The site to be covered on S-adenosylmethionine decarboxylase proenzyme from Desulfobacterales poses a mixed chemical problem. Its strands present greasy side chains among charged ones, along with backbone groups open to hydrogen bonding, and a binder must pay for any polar group it buries. Every structure here, and every gain, loss or tie, is a computational estimate rather than a measurement.

The target sequence: MNSHEAVTQLNIDCYGCGGDLNNKDQIVRIAERAAKQVGATVLGSGSVSYPARGITAVVFLAESHILVSTYPEYRYAIVEIFMCNSQADPGECWTYLYDYLQPAQISINKEVHYVGNGNGLVLNKASRHIES

The starting design, an 80-residue minibinder: RRIIAEIKRRRAQRTLELLMVLFRRFGGRGGDSDDFDFDAADFDNDDVSFTFYSSDRSAFLREVRQFRRYYRRLLRRFAA

Modelled complex:
Amino acid sequence: MNSHEAVTQLNIDCYGCGGDLNNKDQIVRIAERAAKQVGATVLGSGSVSYPARGITAVVFLAESHILVSTYPEYRYAIVEIFMCNSQADPGECWTYLYDYLQPAQISINKEVHYVGNGNGLVLNKASRHIES
Amino acid sequence: RRIIAEIKRRRAQRTLELLMVLFRRFGGRGGDSDDFDFDAADFDNDDVSFTFYSSDRSAFLREVRQFRRYYRRLLRRFAA
């Protein structure tokens, strides 16, 4: 019985962002800090800057990741927080990114994937749509 | 009216470009290219940052490979 071996995926659309969407190094630092605060172990990170057109960043954790993709020409960002381990709270992780990105409006989609019997992940469609 | 579709396409392309760069840096040369033909030569070194914190390189590379697998499945749904 492995009810604690689940992966929670938050997909967050951020509209009207007031924060700096072009600073890849700062966005990575914030995502790493967020992961450390929820007890996740940061293994590494990667980021790419597209001058004046945003960044893409990923922070790799043990069986988890945080992905941030920004589009400053639309003041828009997409955040994906993929957290394994039921004791890691991706919502708490998100608050650090929220404080940096300063979105005027967000849309959150949550998916929970459970480890199936043996070796697979099973999607539980307990998605919840949350808007500010 | 097509802004959302364009953003999804650009997100997918940017994420795959990041994966290509990560595999080149940490996974050896991508002679197999793995399903995607991306021009990683368009990236300047100043525009790309990588940090490796783990003493276990294998654990890091395993997570990078799992992320690529996950994203390849997601991309196929957008390409259909």
């Amino acid at each position: 019985m492995n009810s604690h071996e689940a992966v929670t995926q938050l997909n967050i659309d951020c509209y009207g962002c007031g924060g700096d969407l072009n600073n890849k190094d700062q966005i990575v630092r914030i995502a790493e800090r967020a992961a450390k605060q929820v007890g996740a172990t940061v293994l590494g990170s990667g980021s790419v800057s597209y001058p004046a057109r945003g960044i893409t960043a990923v922070v790799f954790l043990a069986e988890s990741h945080i992905l941030v993709s920004t589009y400053p020409e639309y003041r828009y960002a997409i955040v994906e927080i993929f957290m394994c381990n039921s004791q890691a709270d991706p919502g708490e992780c998100w608050t650090y990114l929220y404080d940096y990105l300063q979105p005027a409006q967000i849309s959150i989609n949550k998916e929970v994937h459970y480890v199936g019997n043996g070796n697979g992940l099973v999607l539980n469609k307990a998605s919840r749509h949350i808007e500010s | 009216r097509r802004i959302i579709a364009e953003i999804k396409r650009r997100r997918a392309q940017r994420t795959l470009e990041l994966l290509m760069v990560l595999f080149r840096r940490f996974g050896g040369r991508g002679g197999d290219s793995d399903d995607f033909d991306f021009d990683a030569a368009d990236f300047d070194n100043d525009d790309v940052s990588f940090t490796f914190y783990s003493s276990d390189r294998s654990a890091f590379l395993r997570e990078v490979r799992q992320f690529r697998r996950y994203y390849r499945r997601l991309l196929r749904r957008f390409a259909a």

The binder lays two helices against the target and pairs a strand with the backbone of target S45 and S47. Mutations are always in the binder, and the residues they touch are the target's.

The first variant changes F to K at position 60 and F to L at 67. Both phenylalanines meet target F60, with the first also covering L43 and G44, and the second V58, H65 and L67. Predicted binding is about the same. The lysine finds no lasting partner and the leucine keeps only H65, but new contacts, including a salt bridge from binder K8 to target D13, may compensate.

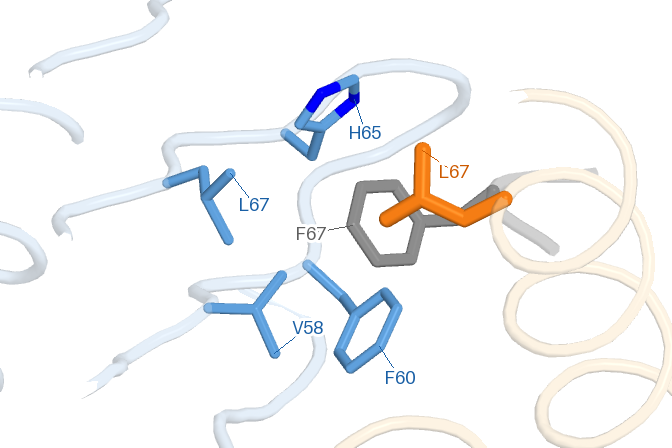
F to L at position 67 near target V58, F60, H65 and L67, with the old side chain gray, the new one orange and target residues blue. Throughout, dashed lines are the polar contacts of just the one model drawn; the text goes by what most predictions agree on, which may be fewer bonds.

Next come L to K at position 18 and Y to D at 70. The leucine lies across target G46 to V48 and T56 to V58, while the tyrosine hydrogen-bonds to Q9 and E80 and touches F82. This variant comes out behind in the prediction, with no reliable placement. Lysine on a largely nonpolar patch and aspartate near E80 are both plausible costs.

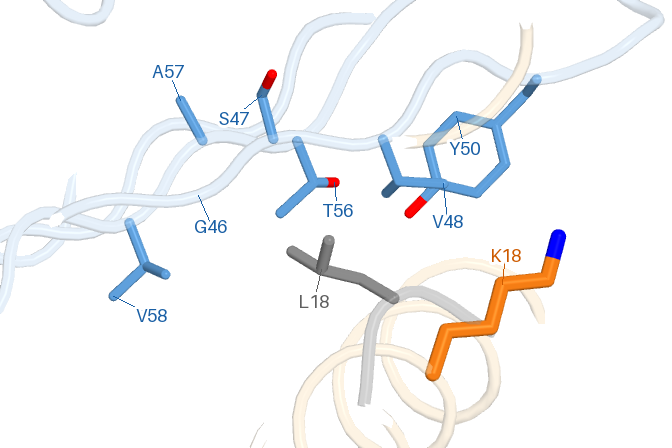
L to K at position 18, with target G46, V48, T56 and V58.

Another variant pairs F to T at position 52, which grazes L43 and G44, with Y to M at 70, the partner of Q9, E80 and F82. The prediction is essentially unchanged. Threonine remains peripheral, methionine keeps F82, and binder Y71 picks up the bond to target E80, perhaps covering for the lost hydroxyl.

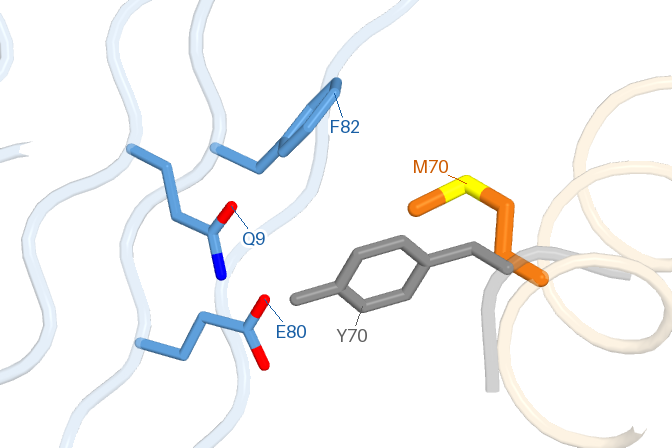
Y to M at position 70, with target Q9, E80 and F82.

R to N at position 14 comes with L to V at 18. The arginine rests on Y50 and Y71 and bonds to the R53 and T70 backbone; the leucine covers the patch around V48. The variant roughly ties in the prediction, but its pose is too uncertain to explain why. The starting design remains the best design so far.

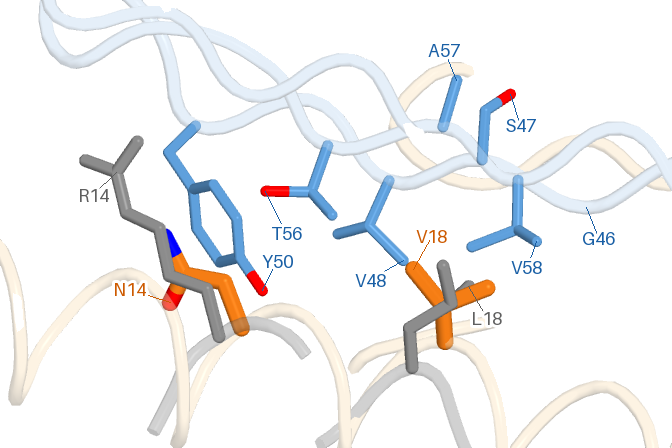
L to V at position 18 and R to N at 14, with target V48, Y50, T56 and V58.

The next mutations are D to V at position 47, which touches P51 and pairs with the S49 backbone, and F to Y at 52, at the fringe of L43 and G44. Predicted binding holds level. Tyrosine stays marginal, and valine preserves the backbone bond, which needs no particular side chain.

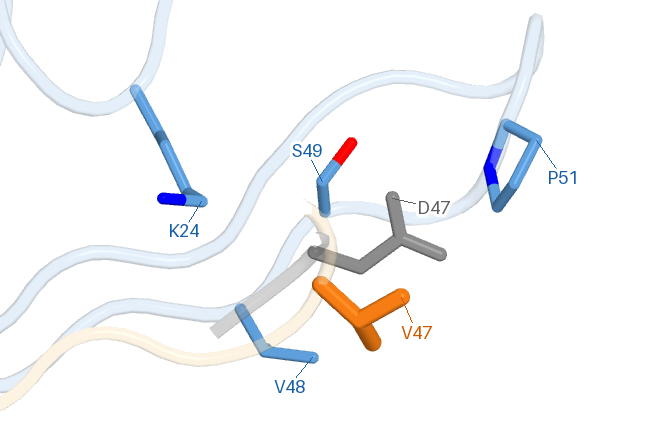
D to V at position 47, with target K24, V48, S49 and P51.

Three mutations follow: I to L at position 7, K to R at 8 and E to H at 63. The isoleucine sits among Y71, Y74 and Y76, the lysine has no regular partner, and the glutamate bonds to the backbone of target E63. The variant comes out ahead in the prediction and becomes the best design so far. Leucine keeps the tyrosines and adds a backbone bond to Y71, arginine bridges to D13 and touches I78, and histidine bonds to the L61 and A62 backbone. Removing an acid beside target E63 may also help, though no mutation can be credited alone.

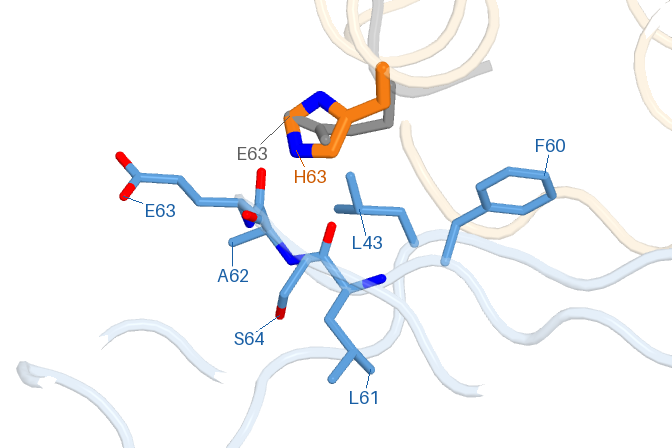
E to H at position 63, with target L61, A62 and E63.

On this new base come I to Y at position 3, Y to L at 53 and Y to R at 71. The isoleucine touches Y74; binder Y53 bonds to E32 and the L43 backbone while covering V42 to G44; binder Y71 touches L67 and bonds to E80. Predicted binding is far weaker, and no dependable pose emerges. Losing two tyrosines that combine packing with hydrogen bonding is a likely cause.

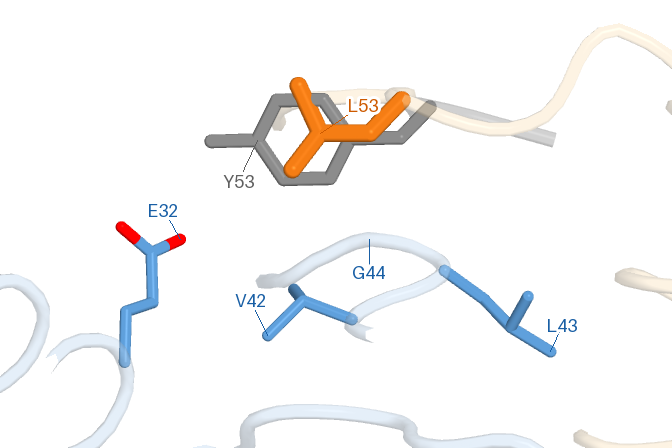
Y to L at position 53, with target E32, V42, L43 and G44.

Now F goes to W at position 43, to M at 60 and to H at 67. The first ring touches V48 and Y50, the other two meet target F60, and the last also reaches H65. The variant falls behind in the prediction. Tryptophan and methionine make no lasting contact, and histidine bonds to target E63. The binder shifts and its S54 loses backbone pairing with target L43, suggesting that the rings together helped seat it.

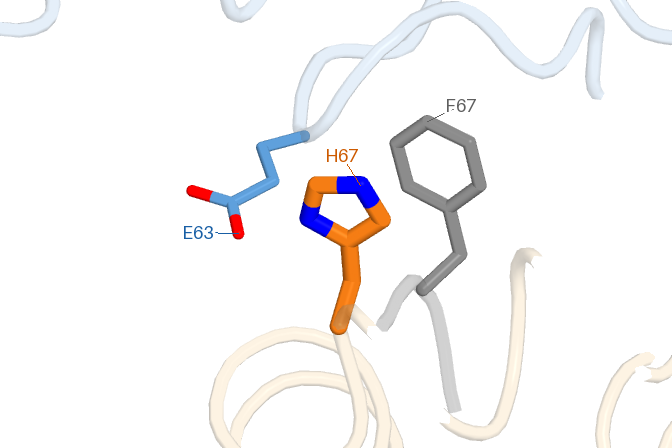
F to H at position 67 near target E63, with the old binder laid onto the new pose.

E to Q at position 17, which brushes Y50, joins F to Y at 67, which lies against target F60 and H65. Predicted binding weakens. Glutamine loses the faint contact and tyrosine keeps both neighbours. Its hydroxyl may be poorly accommodated, but the contacts offer no clear explanation.

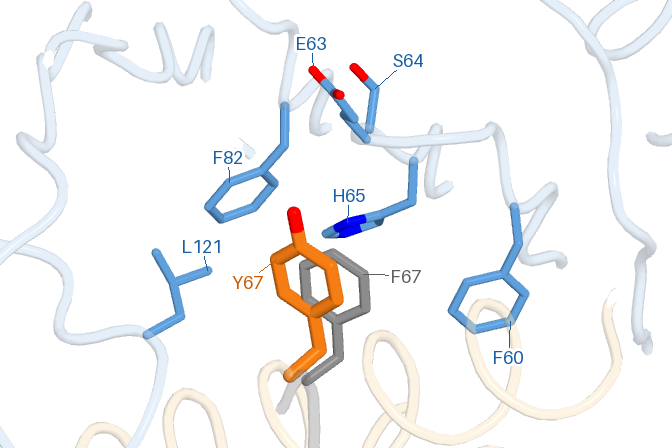
F to Y at position 67, with target F60, H65 and F82.

The next variant has R to Q at position 14 and V to A at 64. The arginine contacts Y50, Y71 and the R53 backbone, and the valine touches target F60. It comes out behind in the prediction. Alanine still reaches F60, whereas glutamine retains only Y50, so the shorter reach at 14 may be the cost.

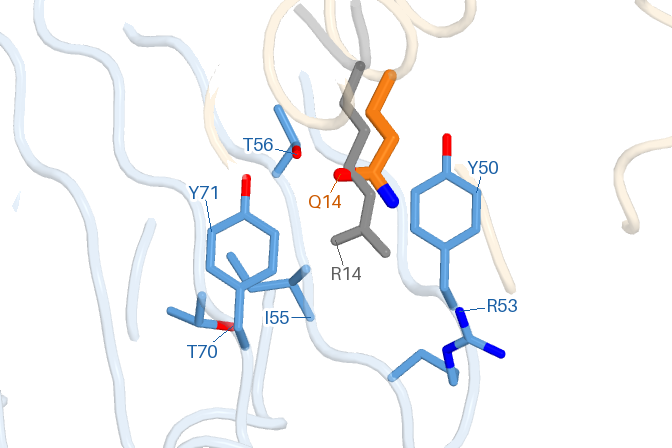
R to Q at position 14, with target Y50, R53 and Y71.

R to S at position 1 and D to E at 46 alter loop residues without regular target contacts. Predicted binding is stronger, making this the best design so far. Serine stays free and glutamate only skims K24, so the contacts do little to explain the gain.

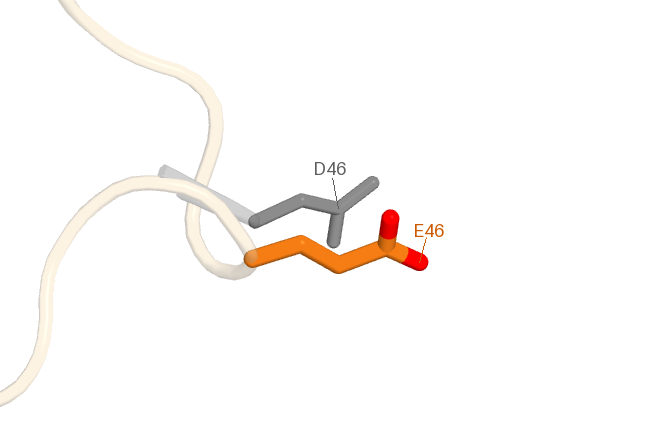
D to E at position 46, with no target residue close enough to be drawn.

Then D to E at position 44, a loop residue with no target partner, accompanies V to A at 64, beside target F60. This pair comes out ahead in the prediction and is carried forward. Glutamate remains unpartnered and alanine keeps its contact. Binder F50 now meets G46 and binder F60 meets L43, as in the earlier alanine variant, so the smaller residue may let them settle closer. This also points to glutamine at 14 as that variant's problem.

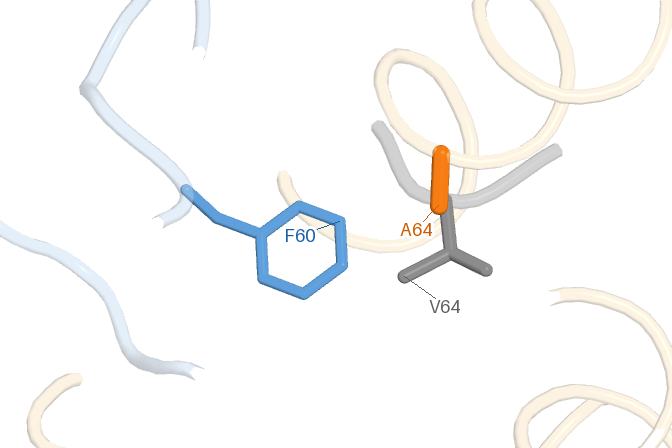
V to A at position 64, with target F60.

I to L at position 3, R to D at 10 and T to S at 51 affect residues touching Y74, Y71 and the S45 backbone, respectively. The prediction is for weaker binding. Leucine keeps Y74 and aspartate bonds to Y71, but serine now bonds to K24 and the S47 backbone. The strand pairing appears to have slipped, which could outweigh the new bonds.

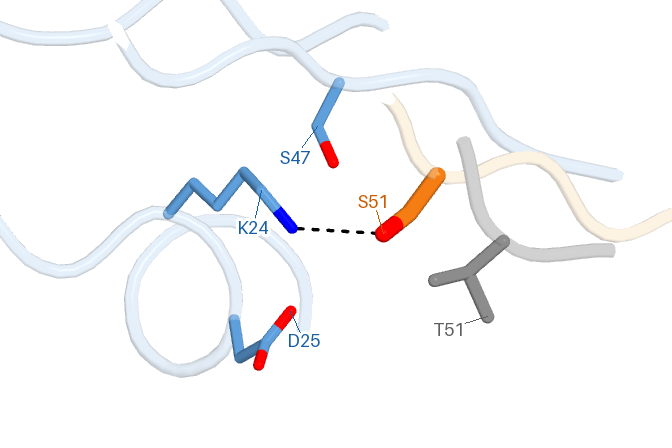
T to S at position 51 near target K24, D25 and S47, with the old binder laid onto the new pose.

D to N at position 47, paired with the S49 backbone, is combined with Y to H at 71, which touches L67 and bonds to E80. The variant lands far behind in the prediction. Both hydrogen bonds survive, but histidine loses L67, suggesting that the tyrosine's packing matters alongside its bond.

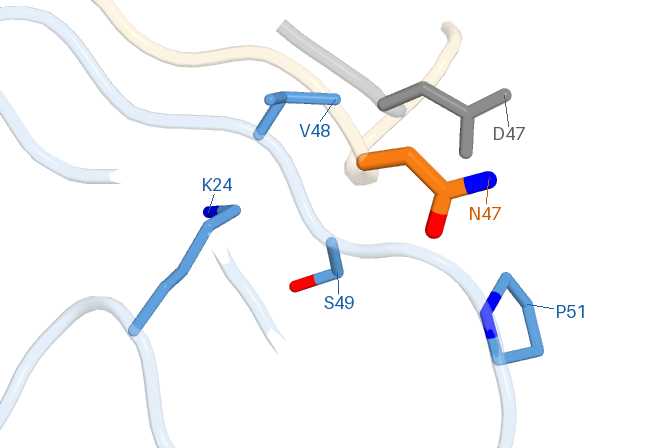
D to N at position 47, with target K24, V48, S49 and P51.

Next are I to M at position 3, F to Y at 60 and Y to S at 70. The old residues touch, in turn, Y74; L43 and F60; and Q9 and F82. Predicted binding drops sharply. Methionine keeps Y74 and tyrosine adds a bond to the S45 backbone, but serine loses its partners. Since methionine at 70 was tolerated earlier, that position may need bulk against F82.

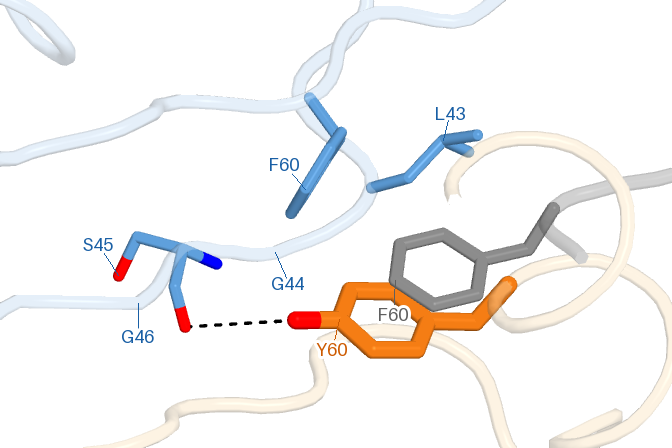
F to Y at position 60, with target L43, G44, S45, G46 and F60.

L to R at position 7 and R to M at 10 replace a leucine nestled among Y71, Y74 and Y76 and an arginine resting on Y71. Much weaker binding is predicted. Methionine keeps Y71, but the new arginine holds only Y76, and binder I3 and I4 lose their tyrosine contacts. A long charged side chain probably disrupts this nonpolar cluster.

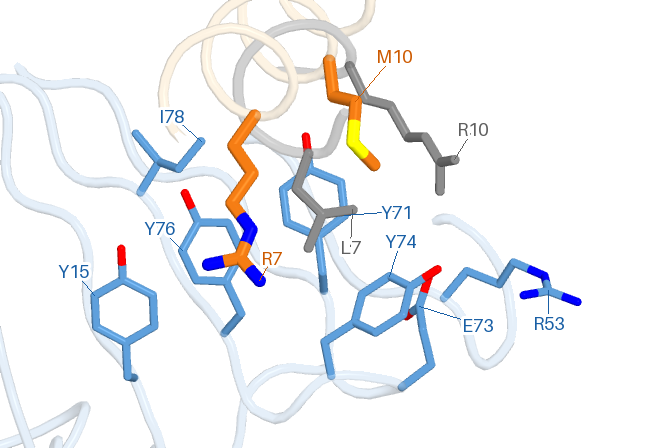
L to R at position 7 and R to M at 10, with target Y15, Y71, Y74 and Y76.

Another variant combines R to A at position 8, R to Q at 14 and F to L at 52. These residues respectively bridge to D13; contact Y50, Y71 and the R53 backbone; and graze L43 and G44. It comes out far behind in the prediction. Alanine forfeits the salt bridge, glutamine keeps Y50 and bonds to T56, and leucine stays peripheral. Binder I4 and R11 also lose contacts, so removing both arginines may loosen the first helix.

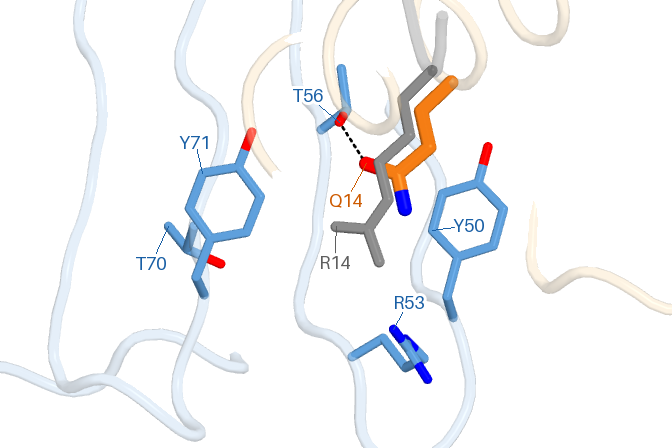
R to Q at position 14, with target Y50, R53, T56 and Y71.

D to N at position 47, the backbone partner of S49, returns with D to E at 56, which has no regular contact. Predicted binding is weaker. Asparagine keeps the bond and glutamate reaches L43, leaving no obvious cause. The milder loss hints that histidine at 71 contributed to the earlier drop.

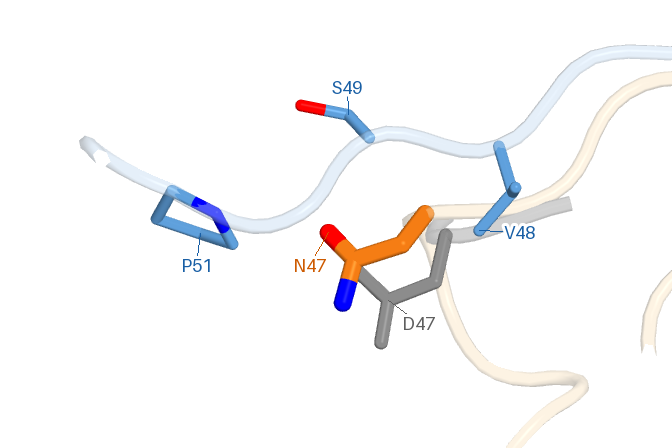
D to N at position 47, with target V48, S49 and P51.

The overall best design carries S1, L7, R8, E44, E46, H63 and A64. Its modelled interface is confident, and its predicted binding is far stronger than the starting design's.

Its sequence: SRIIAELRRRRAQRTLELLMVLFRRFGGRGGDSDDFDFDAADFENEDVSFTFYSSDRSAFLRHARQFRRYYRRLLRRFAA

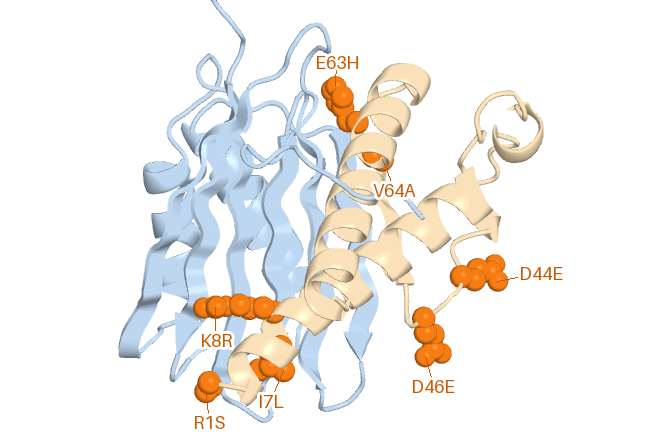
The final complex, with the target pale blue, the binder pale orange and side chains that differ from the start as orange spheres.

Although the mutations came in groups, the predictions favor a consistent pattern. The target's tyrosines call for nonpolar side chains at binder positions 3, 4 and 7. Arginines at 8 and 11 meet target D13 and E80, another at 14 reaches across Y50 and Y71, and leucine at 18 covers the patch around V48. Binder residues 47, 49, 51 and 53 supply backbone pairing, with threonine preferred at 51 and tyrosine at 53 reaching target E32.

On the second helix, the predictions favor phenylalanines at 60 and 67 flanking a small residue at 64 against target F60, though the rings could be replaced in one setting. They also favor histidine at 63, bulk at 70 against target F82, and tyrosine at 71 for target L67 and E80. They argue against charge at 7 or 18, glutamine at 14, asparagine at 47, small polar residues at 70, and trading away packing or strand alignment for an extra hydrogen bond.